# Side-chain swaps in a minibinder against an Actinomycetes cyclase

The target is a cyclase from Actinomycetes.

Target sequence: MANFEVVTVVAAPPDQVFAVCLDAQAHTRSMASSSERAVDGKTSGELSLGDTVTFQARHFGLTWRLKARITAYDRPRRFVDEQESGPFKRWHHAHHFEPDGAGGTVMRDVIDFASPLGPVGRIVDRILLSRYMPHLIRVRNAYLAGTFG

Starting binder sequence: MNFSKKAKEYLALVAKMTANMDYMEEKYGIDFDGEDATLTPEDFKIMDKIMGPTGIKWRKKLDELLAEEAAAQ

Modelled complex:
């Protein structure tokens, strides 16, 4: 089982940061370097509880698809997306948004994931994916923080 | 832990992917281990070129192992 947390301070109120993180088009723009596209589900507008979106992107020289569902939703403090279909055994991404005390937001991304194939998958997670996955979240977050200033 | 021959072959491909990441750090300065590190569009292009050939083999073996696991259920 693999997990990590990324913390990002964004110069915008929690309601605005929450909304942009649920905008499928903002997500694809934030991940343009990996050629990410929204190819199915709610591909535009703001996602709500129960909505799905399927993202397609390139990683490790390959094309991957991940269908994500919004499984928890507490605007503007928290939402969760989970893999419904894709390359993981499970993917759970909790998004937390707290006031920073100065008009901005402390955004916390708490990810819990596992590769398939049991003990073999745990080795893959340790030696490959736990090095790679946090940097993808940092790429997304740097883009989103930059849009607010 | 005693893995099957196929599982060992799969893990050897993953180890090669990890070695490719080490190579890219050394040669191109791509920082996979830093807390503040980010990946640029050029970094993703280099990763596709360097990791792609091994990644294709890795994905084929993964699909084979997943199919065998499903058939055993």
């Amino acid at each position: 089982m693999a997990n990590f947390e990324v913390v990002t301070v964004v110069a915008a109120p929690p309601d605005q940061v929450f909304a942009v993180c649920l905008d499928a088009q903002a997500h694809t723009r934030s991940m343009a370097s990996s050629s990410e596209r929204a190819v199915d589900g709610k591909t535009s507008g703001e996602l709500s509880l129960g909505d799905t979106v399927t993202f397609q992107a390139r990683h490790f020289g390959l094309t991957w698809r991940l269908k994500a569902r919004i499984t928890a939703y507490d605007r503007p403090r928290r939402f969760v997306d989970e893999q419904e279909s894709g390359p993981f055994k499970r993917w759970h991404h909790a998004h937390h948004f707290e006031p920073d005390g100065a008009g901005g937001t402390v955004m916390r991304d708490v990810i819990d994931f596992a590769s398939p194939l049991g003990p073999v998958g745990r080795i893959v997670d340790r030696i490959l994916l736990s090095r790679y996955m946090p940097h993808l979240i940092r790429v997304r977050n740097a883009y989103l923080a930059g849009t607010f200033g | 832990m005693n893995f099957s021959k196929k599982a060992k072959e799969y893990l050897a491909l993953v180890a090669k992917m990890t070695a490719n990441m080490d190579y890219m750090e050394e040669k191109y300065g791509i920082d996979f281990d830093g807390e503040d590190a980010t990946l640029t569009p050029e970094d993703f292009k280099i990763m596709d070129k360097i990791m792609g050939p091994t990644g294709i083999k890795w994905r084929k073996k993964l699909d084979e192992l997943l199919a065998e696991e499903a058939a055993a259920q």

All structures and binding changes described here are computational predictions, not laboratory measurements.

## 1. T18V, P41E and M51F

In the starting binder, Thr18 hydrogen-bonds to the backbone of target Ile127, while Pro41 and Met51 rest against target Ser33 and Phe60, respectively. With all three swapped, predicted binding is essentially unchanged. Val18 trades the hydrogen bond for nonpolar contact with target Ile127 and Leu128, and the other two positions keep their partners. Gains and losses may cancel, and the swaps are not kept.

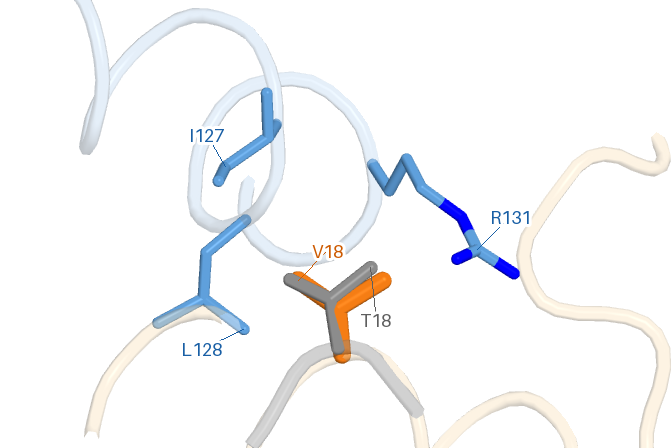
T18V beside target Ile127, Leu128 and Arg131, with the old side chain gray, the new one orange and target residues blue. Each close-up shows one of several predicted models, with close polar atoms joined by dashes; the discussion ignores those that don't recur across predictions.

## 2. M17L

Met17, in the binder's first helix, lies against target Phe60 and Leu128. Leucine makes predicted binding much weaker. No reliable binding arrangement emerges, possibly because a branched side chain fits these surroundings less easily than flexible methionine.

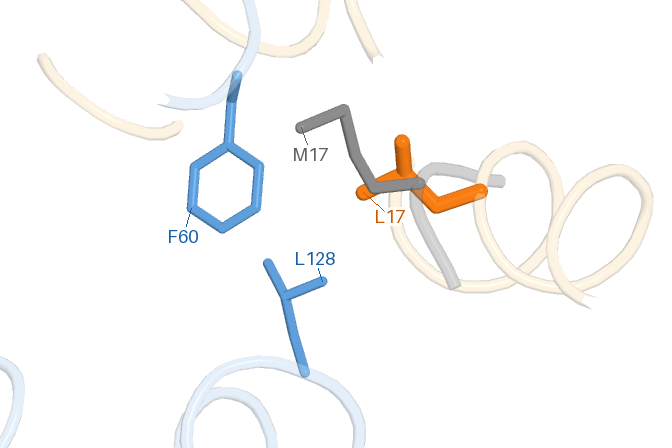
M17L overlaid on the earlier design's pose, with target Phe60 and Leu128.

## 3. A37L

Ala37, in the loop between the binder's helices, only grazes target His135 and Arg138. The predicted effect of leucine is negative. Leu37 gains packing and a backbone hydrogen bond with target His135, but binder Thr18 loses its bond to target Ile127. Accommodating the larger residue may shift the binder unfavorably.

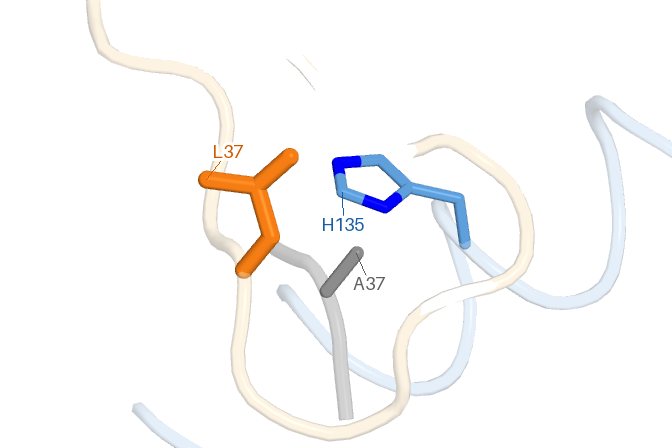
A37L beside target His135.

## 4. V14A

Val14, in the binder's first helix, contacts Val124, Ile127 and Leu128 on a helical stretch of the target. Predicted binding is stronger with alanine, and this candidate becomes the best design so far. Of those three residues, Ala14 touches only Val124. The smaller side chain may let the helices settle together with less crowding.

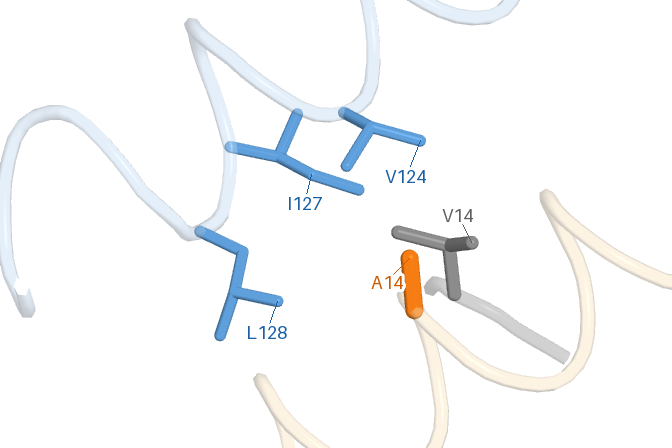
V14A with target Val124, Ile127 and Leu128.

## 5. F44Q

Phe44, in the binder's second helix, sits against target loop residues Ser33 and Ser34. The swap has a positive predicted effect and is carried forward with V14A. Gln44 still touches target Ser33, although binder Asp48 loses a hydrogen bond to the backbone of target Gly61. An amide plausibly suits this polar loop better than an aromatic ring.

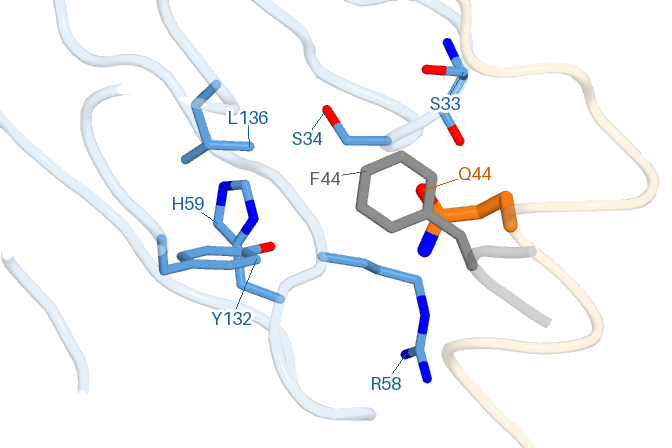
F44Q with target Ser33, Ser34, Arg58, His59, Tyr132 and Leu136.

## 6. G34L

Gly34, in the binder's loop, makes only marginal contact with target Arg138. Predicted binding is far weaker with leucine than for the best design so far. The complex cannot be modelled with confidence, perhaps because the loop needs glycine's small size or backbone freedom.

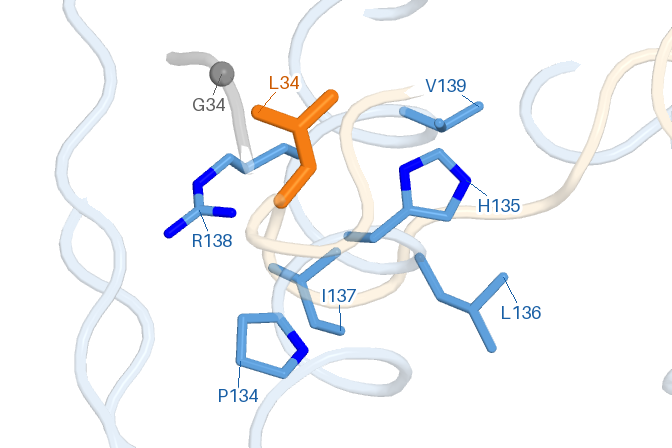
G34L overlaid on the earlier design's pose, with target Pro134 through Val139.

## 7. R59L

Arg59, in the binder's second helix, lies along target strand residues Leu62 and Trp64. Leucine has a large negative predicted effect, and no dependable pose is found. Although both partners are hydrophobic, leucine may lack the reach to cover them, and it has no positive charge to offer the tryptophan ring.

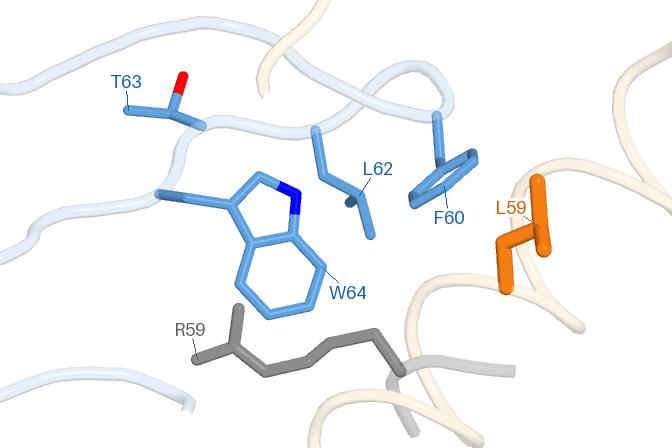
R59L overlaid on the earlier design's pose, with target Phe60, Leu62, Thr63 and Trp64.

## 8. E25L

Glu25, in the binder's first helix, forms a salt bridge with target Arg131. This candidate's predicted binding is much weaker, and its placement on the target is uncertain. Leucine cannot pair with a charge, so the swap probably disrupts the acidic cluster that binder Asp22, Glu25 and Asp33 form around the arginine.

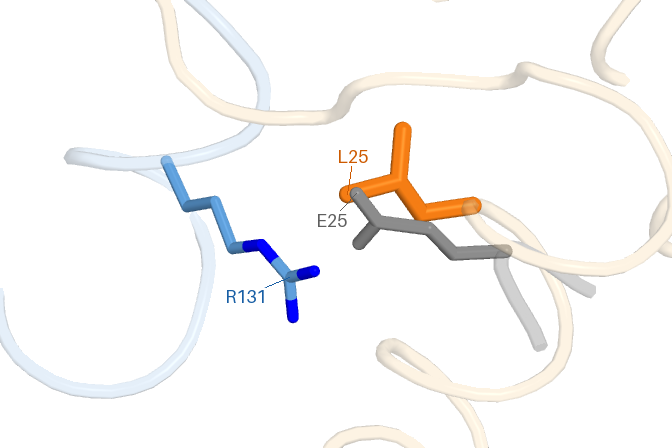
E25L overlaid on the earlier design's pose, with target Arg131.

## 9. M17L, D36N and I50V

Binder Met17 touches target Phe60 and Leu128, whereas Asp36 in the binder's loop and Ile50 in its second helix have no lasting target partner. Together the swaps strengthen predicted binding, and all three join the best design so far.

Leu17 keeps methionine's partners, and Asn36 and Val50 remain without steady contacts. Binder Phe32 and Gly34 gain backbone hydrogen bonds to target Arg138, and binder Trp58 reaches target Val124. No single swap can be credited. M17L alone fares badly in candidate 2, so context matters: binder Ala14, one helical turn away, may leave room that valine does not.

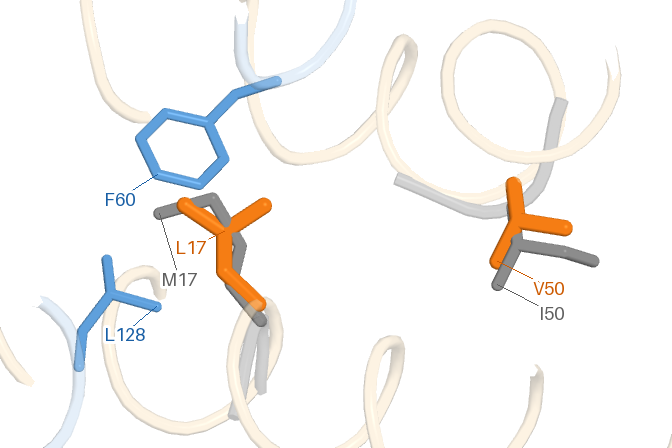
M17L and I50V, with target Phe60 and Leu128.

## 10. A14V, A15N and L17M

In the binder's first helix, Ala14 contacts target Ile127, Ala15 just brushes it, and Leu17 meets target Phe60 and Leu128. The combined predicted effect is strongly negative. Val14 and Met17 make their starting contacts and Asn15 stays peripheral, but binder Trp58 loses target Val124 and Leu128. Renewed crowding at position 14 would agree with candidate 4, though the three effects cannot be separated.

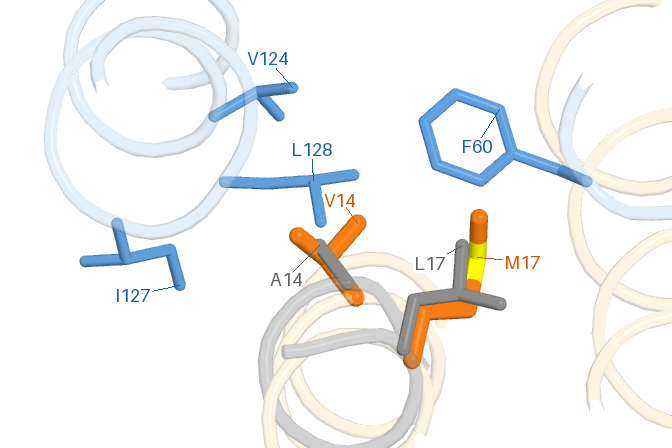
A14V and L17M, with target Phe60, Val124, Ile127 and Leu128.

## 11. L17R

Binder Leu17 sits against target Phe60 and Leu128. Arginine leaves predicted binding far weaker, with no trustworthy model of the complex. The likely cost is placing a long, charged side chain in a hydrophobic patch.

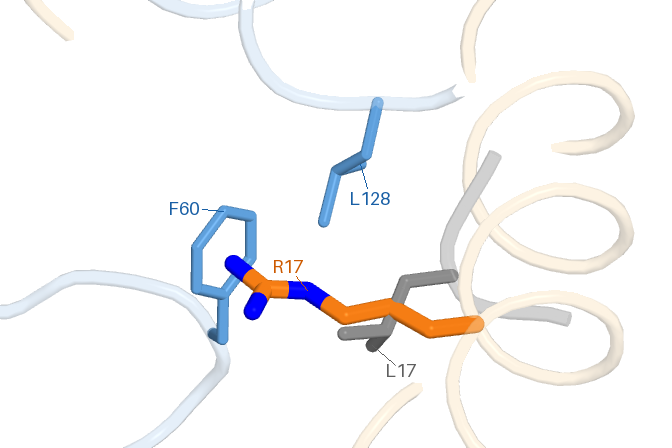
L17R overlaid on the earlier design's pose, with target Phe60 and Leu128.

## 12. P41E

Pro41, near the start of the binder's second helix, lightly touches target Ser33. On its own, this swap has a large negative predicted effect. Glu41 finds no stable partner, binder Gln44 loses target Ser34, and binder Trp58 loses target Val124. Proline may help position the helix. Any such role seems to depend on context, since candidate 1 includes the same swap without a net penalty.

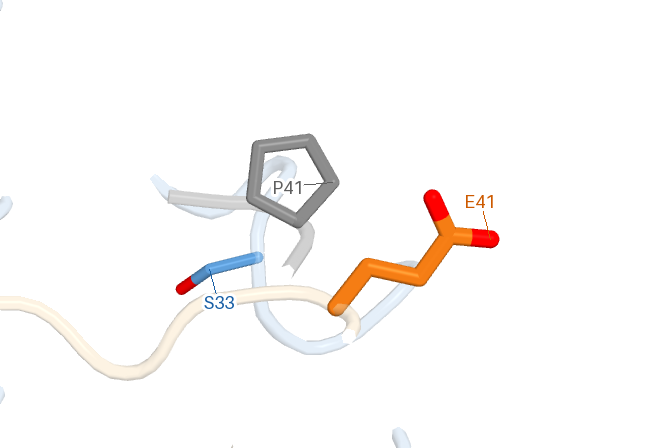
P41E beside target Ser33.

## 13. R59E

This swap reverses the charge of binder Arg59, which rests on target Leu62 and Trp64. Predicted binding becomes much weaker. Glu59 keeps the leucine contact but loses the tryptophan. Together with candidate 7, this suggests that arginine's length, positive charge or both matter beside the aromatic ring.

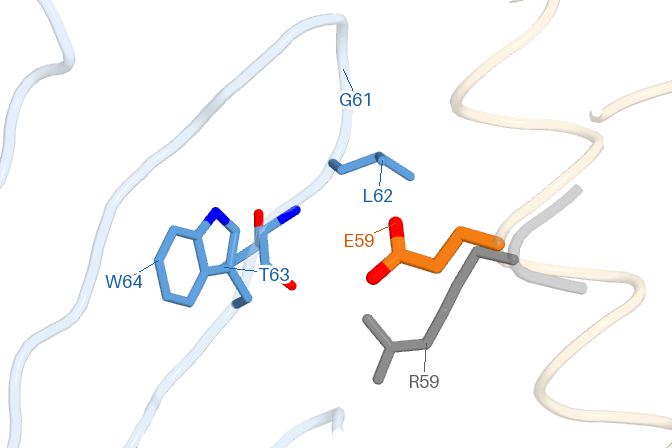
R59E with target Gly61, Leu62, Thr63 and Trp64.

## 14. G55F

Gly55, in the binder's second helix, scarcely reaches target Phe60 and Leu62. With phenylalanine, predicted binding is weaker. The ring contacts target His59, Phe60, Leu62 and Trp64, but binder Leu17 loses Phe60, and binder Leu39 and Gln44 lose interactions with target Ser33 and Ser34. The added bulk appears to displace existing contacts.

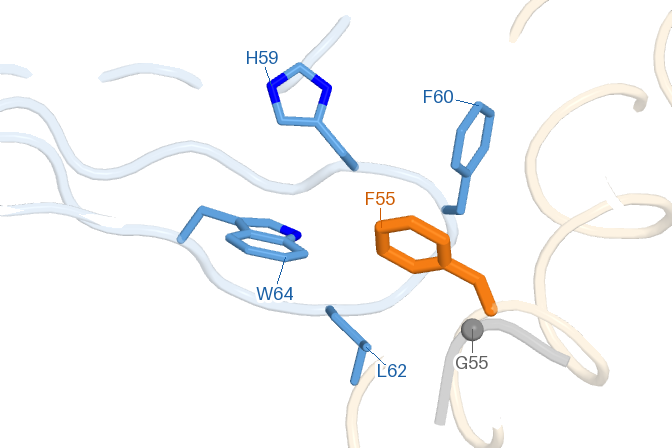
G55F with target His59, Phe60, Leu62 and Trp64.

## 15. W58F

Trp58, in the binder's second helix, spans target Phe60, Trp64, Val124 and Leu128. The predicted effect of phenylalanine is neutral, and tryptophan stays. Phe58 retains only target Val124, which binder Ala14 now also touches. The contacts do not explain why losing so much packing costs so little.

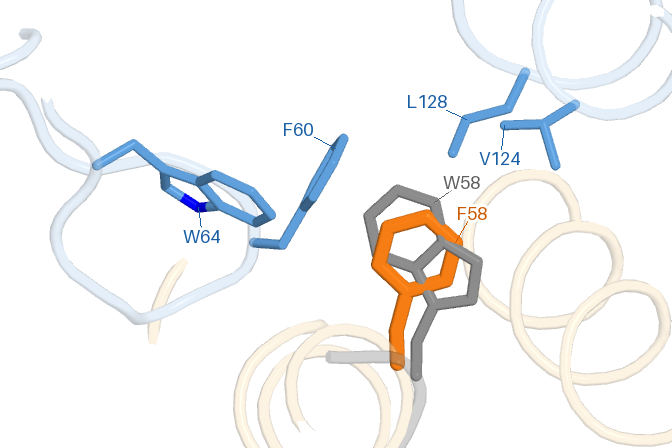
W58F with target Phe60, Trp64, Val124 and Leu128.

## 16. F3L

Phe3, near the binder's N-terminus, covers target helix residues Pro119, Val120 and Ile123. Predicted binding stays about the same, and the swap is not adopted. Leu3 merely skims target Val120, suggesting that packing at this edge contributes little.

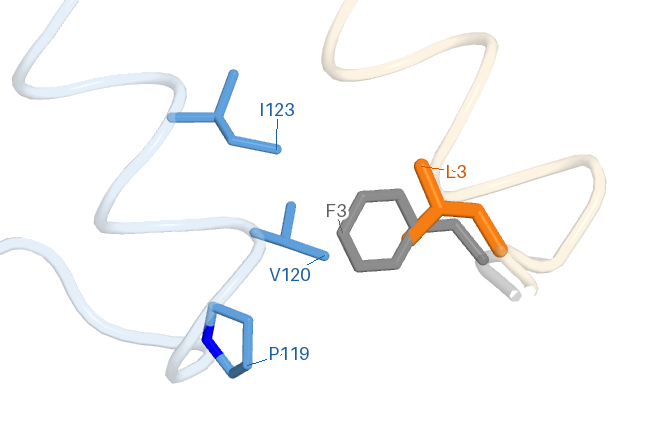
F3L with target Pro119, Val120 and Ile123.

## 17. F3L, F32P and G34A

Binder Phe3 contacts target Pro119, Val120 and Ile123. In the binder's loop, Phe32 leans on target His135, and both Phe32 and Gly34 form backbone hydrogen bonds with target Arg138. Swapping all three gives far weaker predicted binding.

The new residues make only glancing contacts. Binder Asp31 and Asp33 pick up target His135, but the bonds to Arg138 disappear, as does the salt bridge from binder Glu25 to target Arg131. Because F3L alone is neutral, one or both loop swaps are probably responsible, perhaps by reshaping the backbone.

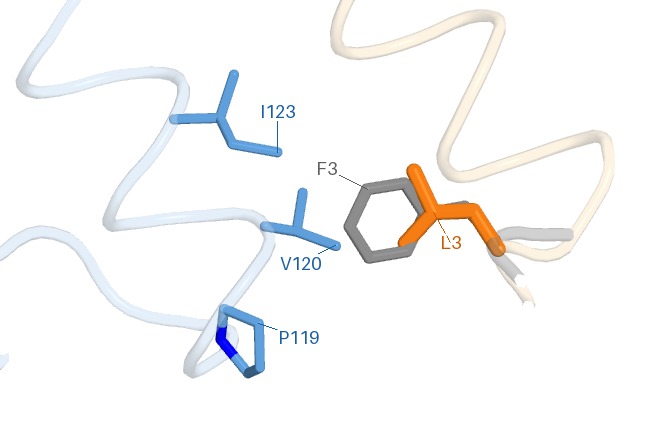
F3L beside target Pro119, Val120 and Ile123.

## The final design and what the target favors

The best design overall is candidate 9, which carries V14A, M17L, D36N, F44Q and I50V. Its interface is modelled with confidence, and its predicted binding is much stronger than that of the starting binder.

Final sequence: MNFSKKAKEYLALAAKLTANMDYMEEKYGIDFDGENATLTPEDQKIMDKVMGPTGIKWRKKLDELLAEEAAAQ

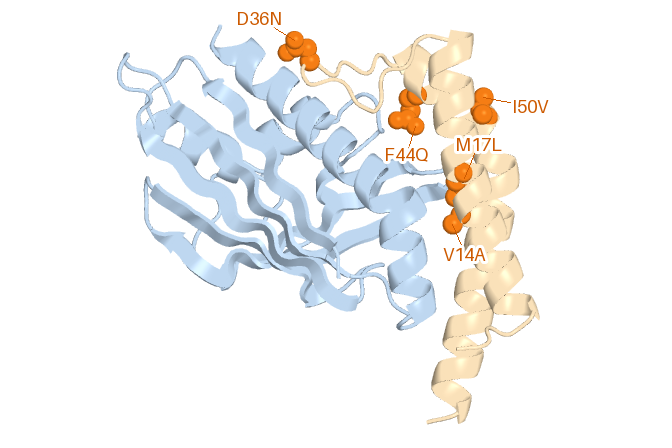
The whole final complex, with the target pale blue, the binder pale orange and side chains that differ from the start as orange spheres.

The predictions favor a close but uncrowded nonpolar fit against target Phe60, Val124, Ile127 and Leu128. On the binder, this means alanine at 14, leucine or methionine at 17 depending on context, and glycine rather than a bulky ring at 55. Binder positions 3 and 58 each tolerate a smaller hydrophobic residue.

Around this core, the favored binder has Glu25 paired with target Arg131, Arg59 against target Trp64, and polar Gln44 beside target Ser33 and Ser34. It also retains its own Pro41, along with Phe32 and Gly34 in the loop that meets target Arg138. The predictions argue against arginine at 17, removing the charge at 25, shortening or reversing the charge of the side chain at 59, and adding bulk to the connecting loop, even where that bulk makes new contacts.